# Antibody variants against a bacterial partition protein

The antibody Fv examined here covers a surface of a bacterial partition protein where helices, bearing several nonpolar side chains, lie beside strands and a largely polar loop.

Target sequence: MIAFESKAVINPTAFKEVLLVGGVESATIRVADKGLVLVLRIAGEDRILGQYRGGPRYFRSLDGAVSLLIQHGIYQLEADVKGWKPKTLTKKGGELLSGISIEP

Starting antibody: VH: QVQLVQSGAEVKKPGASVKVSCKASGYTFTKYWMEWVRQAPRQGLEWMGEINPASGETRLNQKFKDRVTMTRDTSTSTVYMELSSLRSEDTAVYYCARWGQQEGMDYWGQGTLVTVSS VL: DIVMTQTPLSLSVTPGQPASISCRSSQSVQDFIDEQFLYWYLHKPGQPPQLLIYEADVLYSGVPDRFSGSGSGTDFTLKISRVEAEDVGVYYCMQALQLPFTFGGGTKVEIK

This is the structural model for those sequences.
Amino acid sequence: MIAFESKAVINPTAFKEVLLVGGVESATIRVADKGLVLVLRIAGEDRILGQYRGGPRYFRSLDGAVSLLIQHGIYQLEADVKGWKPKTLTKKGGELLSGISIEP
Amino acid sequence: QVQLVQSGAEVKKPGASVKVSCKASGYTFTKYWMEWVRQAPRQGLEWMGEINPASGETRLNQKFKDRVTMTRDTSTSTVYMELSSLRSEDTAVYYCARWGQQEGMDYWGQGTLVTVSS
Amino acid sequence: DIVMTQTPLSLSVTPGQPASISCRSSQSVQDFIDEQFLYWYLHKPGQPPQLLIYEADVLYSGVPDRFSGSGSGTDFTLKISRVEAEDVGVYYCMQALQLPFTFGGGTKVEIK
Repeated sequence: MIAFESKAVINPTAFKEVLLVGGVESATIRVADKGLVLVLRIAGEDRILGQYRGGPRYFRSLDGAVSLLIQHGIYQLEADVKGWKPKTLTKKGGELLSGISIEP
Repeated sequence: QVQLVQSGAEVKKPGASVKVSCKASGYTFTKYWMEWVRQAPRQGLEWMGEINPASGETRLNQKFKDRVTMTRDTSTSTVYMELSSLRSEDTAVYYCARWGQQEGMDYWGQGTLVTVSS
Repeated sequence: DIVMTQTPLSLSVTPGQPASISCRSSQSVQDFIDEQFLYWYLHKPGQPPQLLIYEADVLYSGVPDRFSGSGSGTDFTLKISRVEAEDVGVYYCMQALQLPFTFGGGTKVEIK
């Protein structure tokens, strides 16, 4: 799980301004403690998409994170899925299927 | 676990002030905004404002801005809401509630009844 | 201010039957990053309000799955697939897209 400092987070208002000028260089979806986070390369630095009230925005699925990128014209991305529990590898209720490990 | 414990009921006369406390435990006090919501008799819920316990920054419903002060004491993990120039229509149950990031107001205090009567 | 309008004002439901509550906002509560700032609360007699649903359709931890939320933009619905005695109380929708946060007028649910 990756802990992020508050200064590494870009709030949605600032993200909107970056989008208007085409300033997103790359996008990576990563696993964090409460879900998936969206890491954006902006002006040579990595920023985590945040919430209006502070802290990272967490996505519950790759589809949700990808949907946001598509809506904003970003069609190429990377995903670091180490530790992610996809629906097809989990029981109803979110527990891993018997015998499945998500650690390398 | 997460708990918000509020001060006891108050009876006040019109024109007085009331200060309600809300003591937090079971989580990192400074990581979550604290909300204040009230409910007058036979009325709905009404948001009064919020405080960031880390900075002390407040955002107040303009309806109450001139009469509400919100403060906190990080050493006791306690927030305070003070309402001045009380009127009979301020009779209500006052709640504190933690803003749980994406989840909204997830934990609530037990409520504090404030009665304003002449 | 964003006005939140709930219908109906009250429901009287036979135990085990479904219930549906509508919430309409005067303007969209969805932000440009596709987050719905719409919440559902239950205020049971003698208790503080409790969170049921956040982001319009996400069930809060510990809430029974007979509760569900749906909708987007300005029109939202809370459904209870089978009403139980413990579900009695006043249900509120709330928006948190912009300040001040505003609640609907409430929908009282009772058993007949």

Numbering runs sequentially along each chain and follows no antibody convention. All structures and all effects of mutations are inferred from computation, not measured. Each round is compared with the reference, the best design up to that point.

## Round 1: heavy-chain W33Y and light-chain Y54I

Taken together, heavy-chain W33Y and light-chain Y54I are predicted to strongly disfavor binding. In the reference, Trp33 in CDR-H1 grazes target Arg53, and light-chain framework residue Tyr54 grazes target Arg60. The variant cannot be placed reliably on the target. Such light contacts do not explain the loss, and neither mutation can be blamed individually. Both are dropped.

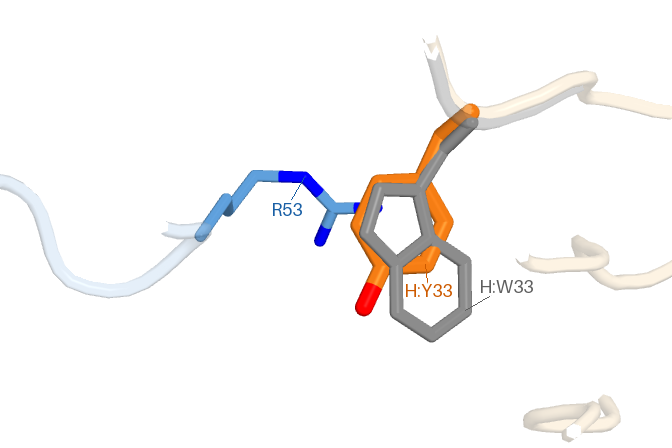
Heavy-chain W33Y near target Arg53, overlaid on the reference pose, with the old side chain gray, the new one orange and the target blue. Only one of the repeated predictions is pictured each time, with dashes for its possible hydrogen bonds; the text goes by what most predictions agree on, which may be fewer bonds.

## Round 2: heavy-chain W99L

With heavy-chain W99L, binding is expected to fall sharply relative to the reference. Trp99 in CDR-H3 rests against target Arg53, whereas the leucine variant has no dependable binding geometry. A broad aromatic ring probably suits arginine's flat, charged group better than a small aliphatic side chain does. Trp99 stays.

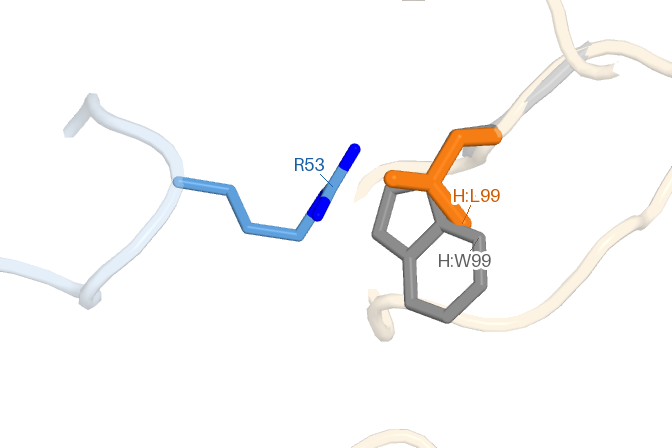
Heavy-chain W99L beside target Arg53, overlaid on the reference pose.

## Round 3: light-chain D31W

The light-chain D31W variant is predicted to bind much worse. Asp31 in CDR-L1 lies against target Tyr52, and with tryptophan the antibody's placement becomes uncertain. The site may need a small polar residue, and the mutation is discarded.

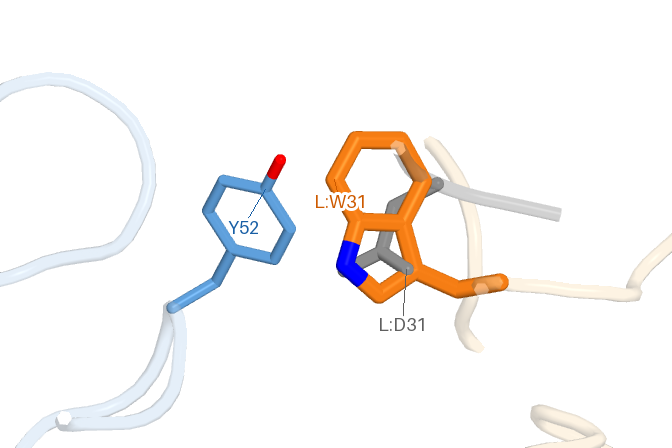
Light-chain D31W beside target Tyr52.

## Round 4: light-chain F32K

Placed in the reference, light-chain F32K seems unfavorable to modelled binding. Phe32 in CDR-L1 nestles among target Pro12, Phe15, Lys16 and His72, and its backbone hydrogen-bonds to His72. No reliable arrangement emerges for the variant. Lysine plausibly fits poorly because it brings a positive charge to a partly nonpolar patch beside target Lys16. Phe32 is retained.

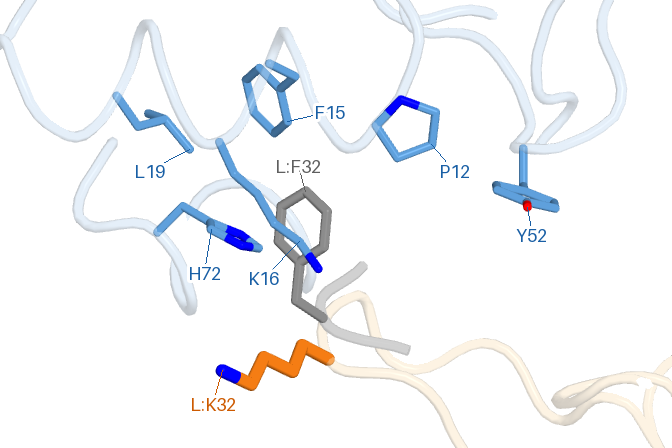
Light-chain F32K with target Pro12, Phe15, Lys16, Leu19, Tyr52 and His72.

## Round 5: heavy-chain Q102S

The computed change in binding for heavy-chain Q102S is a large decrease. Gln102 in CDR-H3 lies along target Gln51 and hydrogen-bonds to the backbone of target Tyr58. Serine is probably too short to do the same, although the variant's structure is too uncertain to show this. The reference is unchanged.

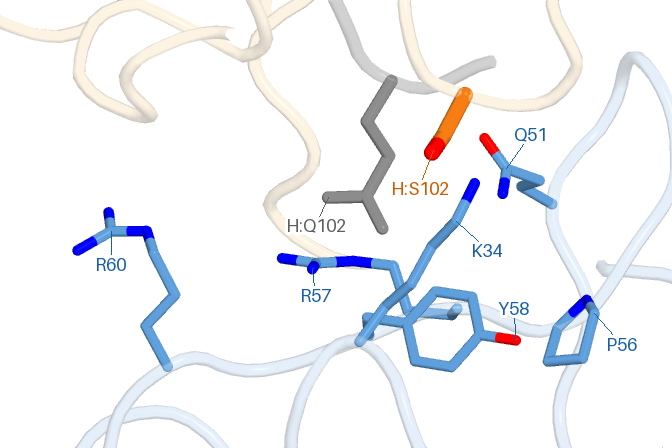
Heavy-chain Q102S with target Lys34, Gln51, Pro56, Arg57, Tyr58 and Arg60.

## Round 6: light-chain I33L

Versus the reference, the light-chain I33L variant is predicted to be much the stronger binder. Ile33 in CDR-L1 contacts target Pro12, Phe15 and Leu68. Leucine keeps these partners and also reaches target Leu49, while light-chain Asp31 stops packing against target Tyr52. Leucine branches farther from the backbone, which may let it fill this hydrophobic pocket more fully. The variant becomes the reference.

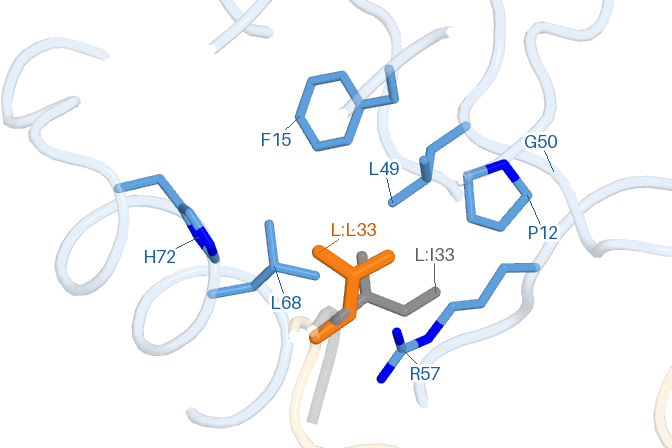
Light-chain I33L among target Pro12, Phe15, Leu49, Leu68 and neighboring residues.

## Round 7: light-chain F101I

On its own, light-chain F101I appears neutral for predicted binding. Phe101 in CDR-L3 presses against target Arg53, which isoleucine only brushes. Meanwhile, heavy-chain Glu35 gains a salt bridge to that arginine, and heavy-chain Gln102 meets target Arg57. These gains may offset the lost ring contact. The mutation is not carried forward.

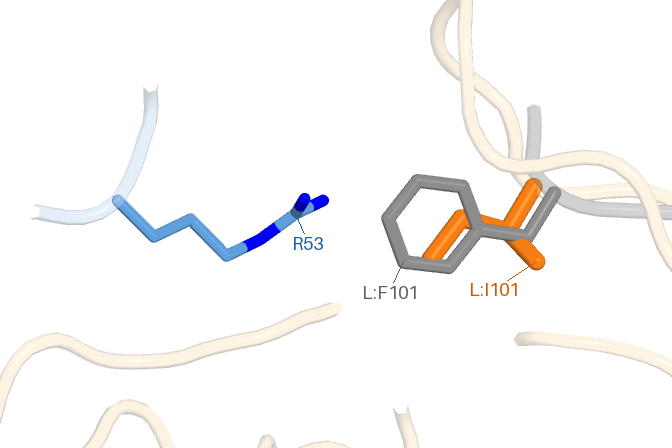
Light-chain F101I beside target Arg53.

## Round 8: heavy-chain K31E and R59D

Once heavy-chain K31E and R59D are introduced, binding is expected to increase. Arg59 in CDR-H2 holds a positive charge near target Arg53, and aspartate removes this likely repulsion while making only marginal contact. In CDR-H1, Lys31 has no consistent partner, and Glu31 merely skims target Met1. Light-chain Leu33 also gains contact with target His72.

Charge relief is a plausible cause, but this round cannot separate the mutations. Both enter the reference.

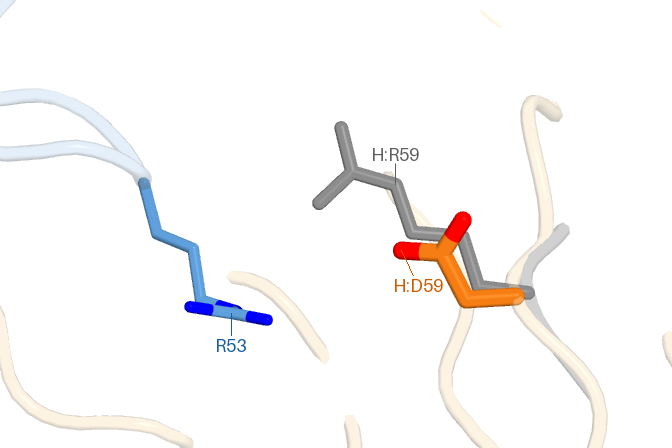
Heavy-chain R59D beside target Arg53.

## Round 9: light-chain D34H

The light-chain D34H variant binds worse, according to the prediction. Asp34 in CDR-L1 hydrogen-bonds to target Gln71, and histidine keeps that bond and adds packing, so the local contacts do not explain the decline. The cost may arise at neighboring light-chain Leu33, which loses its backbone hydrogen bond to target Arg57 and its contact with target His72. Asp34 stays.

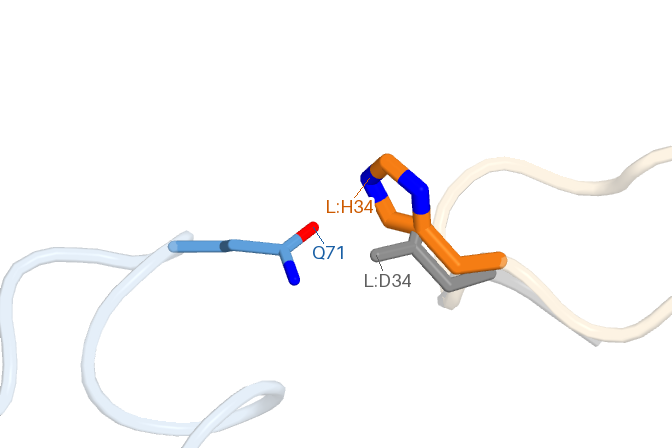
Light-chain D34H beside target Gln71.

## Round 10: light-chain E35Q

Light-chain E35Q, when placed in the reference, seems favorable to computed binding. Glu35 in CDR-L1 forms a salt bridge with target Arg57. Glutamine gives up the charge pairing but lies against Arg57 and hydrogen-bonds to target Gln51. Heavy-chain Gln102 also settles against Arg57 and now bonds to Gln51 through its side chain instead of its backbone. This network of amides apparently outweighs the salt bridge, and the mutation is kept.

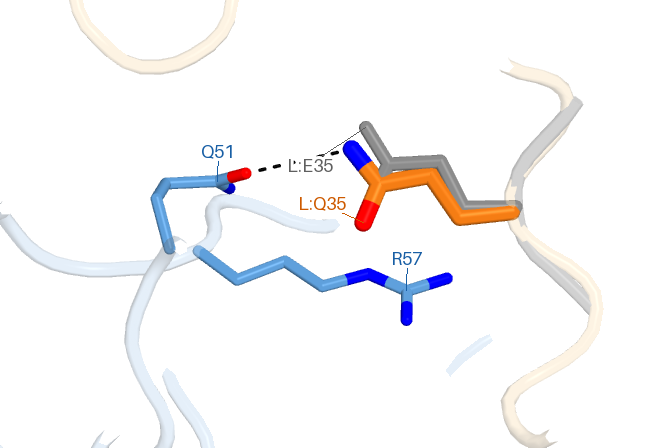
Light-chain E35Q with target Gln51 and Arg57.

## Round 11: light-chain F32R

For light-chain F32R, the predicted effect is a steep drop in binding. Phe32 sits against target Pro12, Lys16 and His72, whereas arginine only just reaches target Ser67 and Gln71. The antibody shifts, making new heavy-chain contacts with target Tyr52 and Lys34 but losing the packing of heavy-chain Gln102 and a hydrogen bond between light-chain Asp31 and Tyr52. As with lysine, a flexible cation seems a poor substitute for the ring, so Phe32 remains.

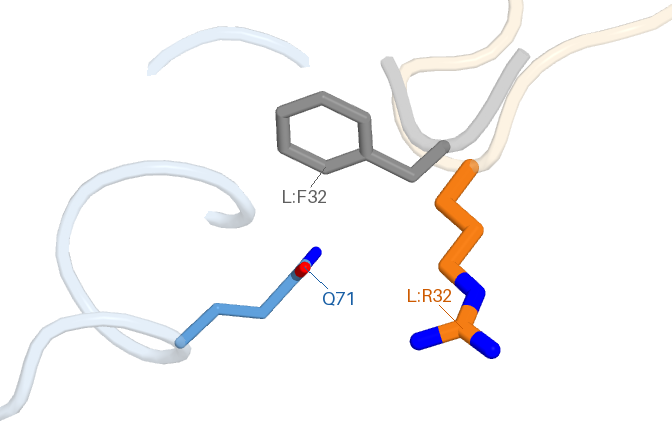
Light-chain F32R near target Gln71, with the reference antibody overlaid on the new pose.

## Round 12: heavy-chain E31K

Compared with the reference, the heavy-chain E31K variant is modelled as about an equally good binder. Glu31 has no stable target contact here, and the restored lysine scarcely meets target Arg53. This indifference suggests that R59D supplies the gain in round 8. The reference keeps Glu31.

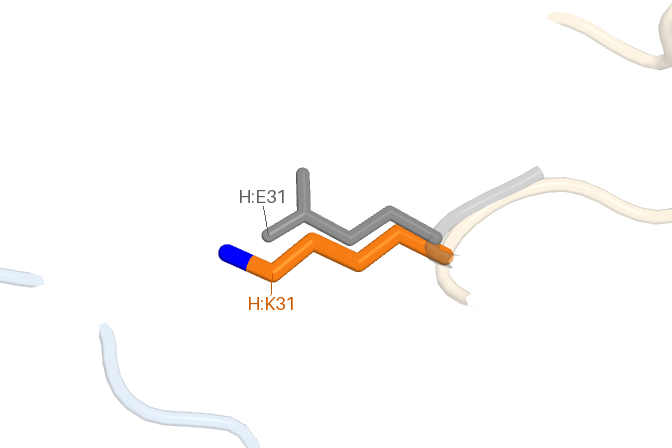
Heavy-chain E31K, with no target residue close enough to be drawn.

## Round 13: light-chain D34F

Taken alone, light-chain D34F appears to leave predicted binding about level. Phenylalanine replaces the hydrogen bond to target Gln71 with packing against the same residue, perhaps an even trade. Neither bulk nor loss of charge alone therefore seems to account for the histidine result. The mutation is not adopted.

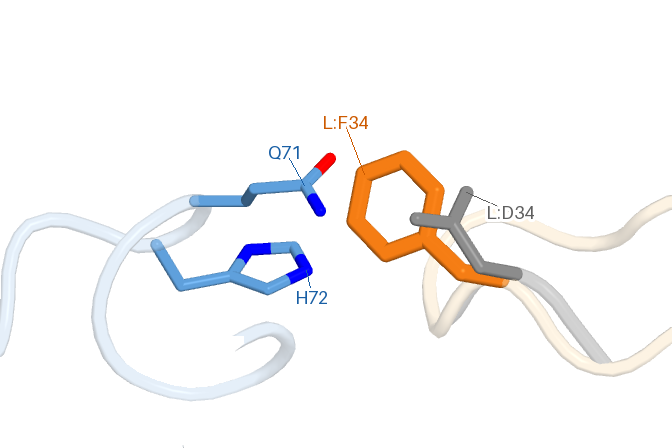
Light-chain D34F with target Gln71 and His72.

## Round 14: light-chain D31W

With light-chain D31W made in the current reference, binding is expected to decrease greatly. Asp31 now hydrogen-bonds to target Tyr52. Tryptophan instead lodges against target Arg57, Phe59 and Leu68, and the antibody moves. Heavy-chain Gln101 gains contact with target Gly55, but light-chain Phe32 leaves target Pro12 and Lys16, and heavy-chain Gln102 leaves Arg57. The large ring seems to gain its contacts at the expense of others, and it is again rejected.

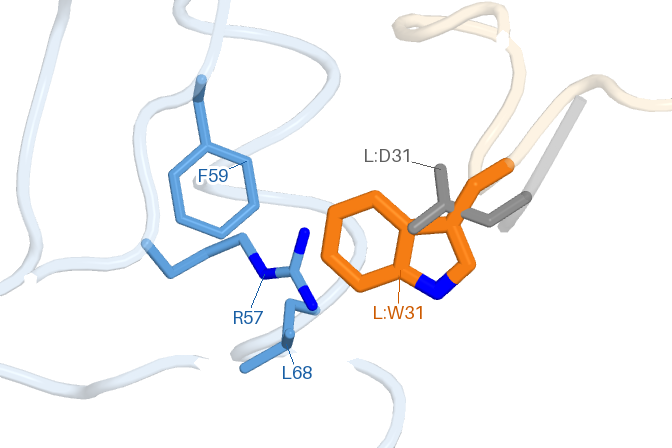
Light-chain D31W with target Arg57, Phe59 and Leu68, with the reference antibody overlaid on the new pose.

## Round 15: light-chain D31L

The light-chain D31L variant is computed to bind far worse. Leucine cannot make aspartate's hydrogen bond to target Tyr52 and only grazes target Lys16. Light-chain Phe32 loses its backbone bond to target His72, and heavy-chain Gln102 loses the contacts gained in round 10. New interactions, including a salt bridge from light-chain Asp34 to target Arg57, apparently do not compensate. Polarity, and not just size, probably matters here, and Asp31 is kept.

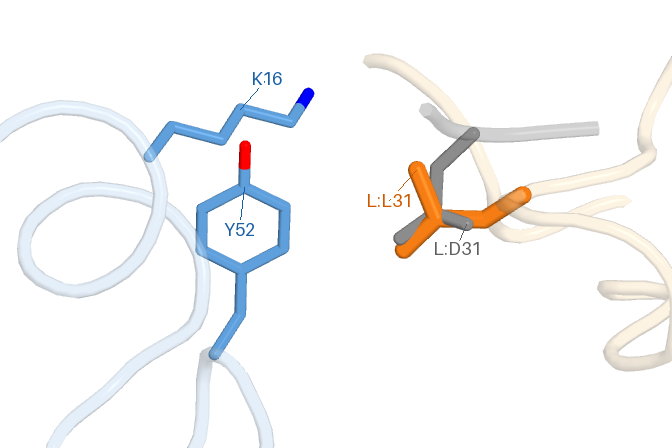
Light-chain D31L with target Lys16 and Tyr52.

## The final design

The best design is the round 10 variant, which carries heavy-chain K31E and R59D with light-chain I33L and E35Q. It is predicted to bind far better than the starting antibody, and its interface is modelled with confidence.

Final antibody: VH: QVQLVQSGAEVKKPGASVKVSCKASGYTFTEYWMEWVRQAPRQGLEWMGEINPASGETDLNQKFKDRVTMTRDTSTSTVYMELSSLRSEDTAVYYCARWGQQEGMDYWGQGTLVTVSS VL: DIVMTQTPLSLSVTPGQPASISCRSSQSVQDFLDQQFLYWYLHKPGQPPQLLIYEADVLYSGVPDRFSGSGSGTDFTLKISRVEAEDVGVYYCMQALQLPFTFGGGTKVEIK

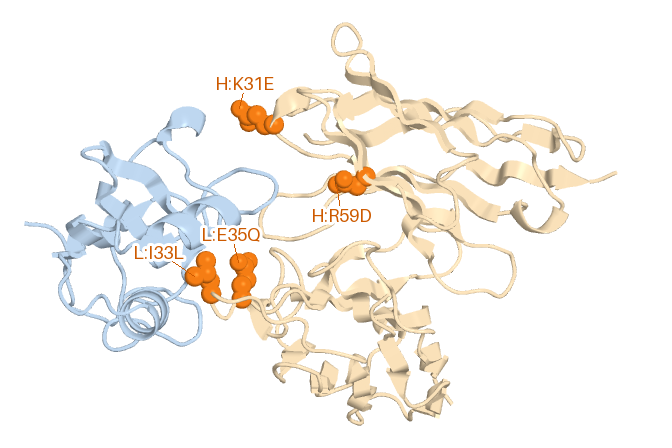
The whole final complex, with the target pale blue, the antibody pale orange and the side chains that differ from the start as orange spheres.

## What this target wants from a binder

On the target's helical patch, the predictions favor well-fitted nonpolar side chains from CDR-L1: phenylalanine at light-chain position 32, and leucine at 33 reaching target Pro12, Phe15, Leu49 and Leu68. Beside this patch they favor hydrogen-bonding partners, with light-chain Asp31 facing target Tyr52, and glutamines at light-chain 35 and heavy-chain 102 engaging target Gln51 and Arg57.

Around target Arg53, they favor aromatic and acidic residues. Heavy-chain Trp99 and Trp33 provide packing, heavy-chain Glu50 supplies a salt bridge, and aspartate is probably preferable to arginine at heavy-chain 59. There is some latitude for lysine at heavy-chain 31, isoleucine at light-chain 101 and phenylalanine at light-chain 34.

The predictions argue against a positive charge at light-chain 32, a bulky hydrophobic residue at light-chain 31, histidine at light-chain 34, and smaller replacements such as leucine for heavy-chain Trp99 or serine for heavy-chain Gln102.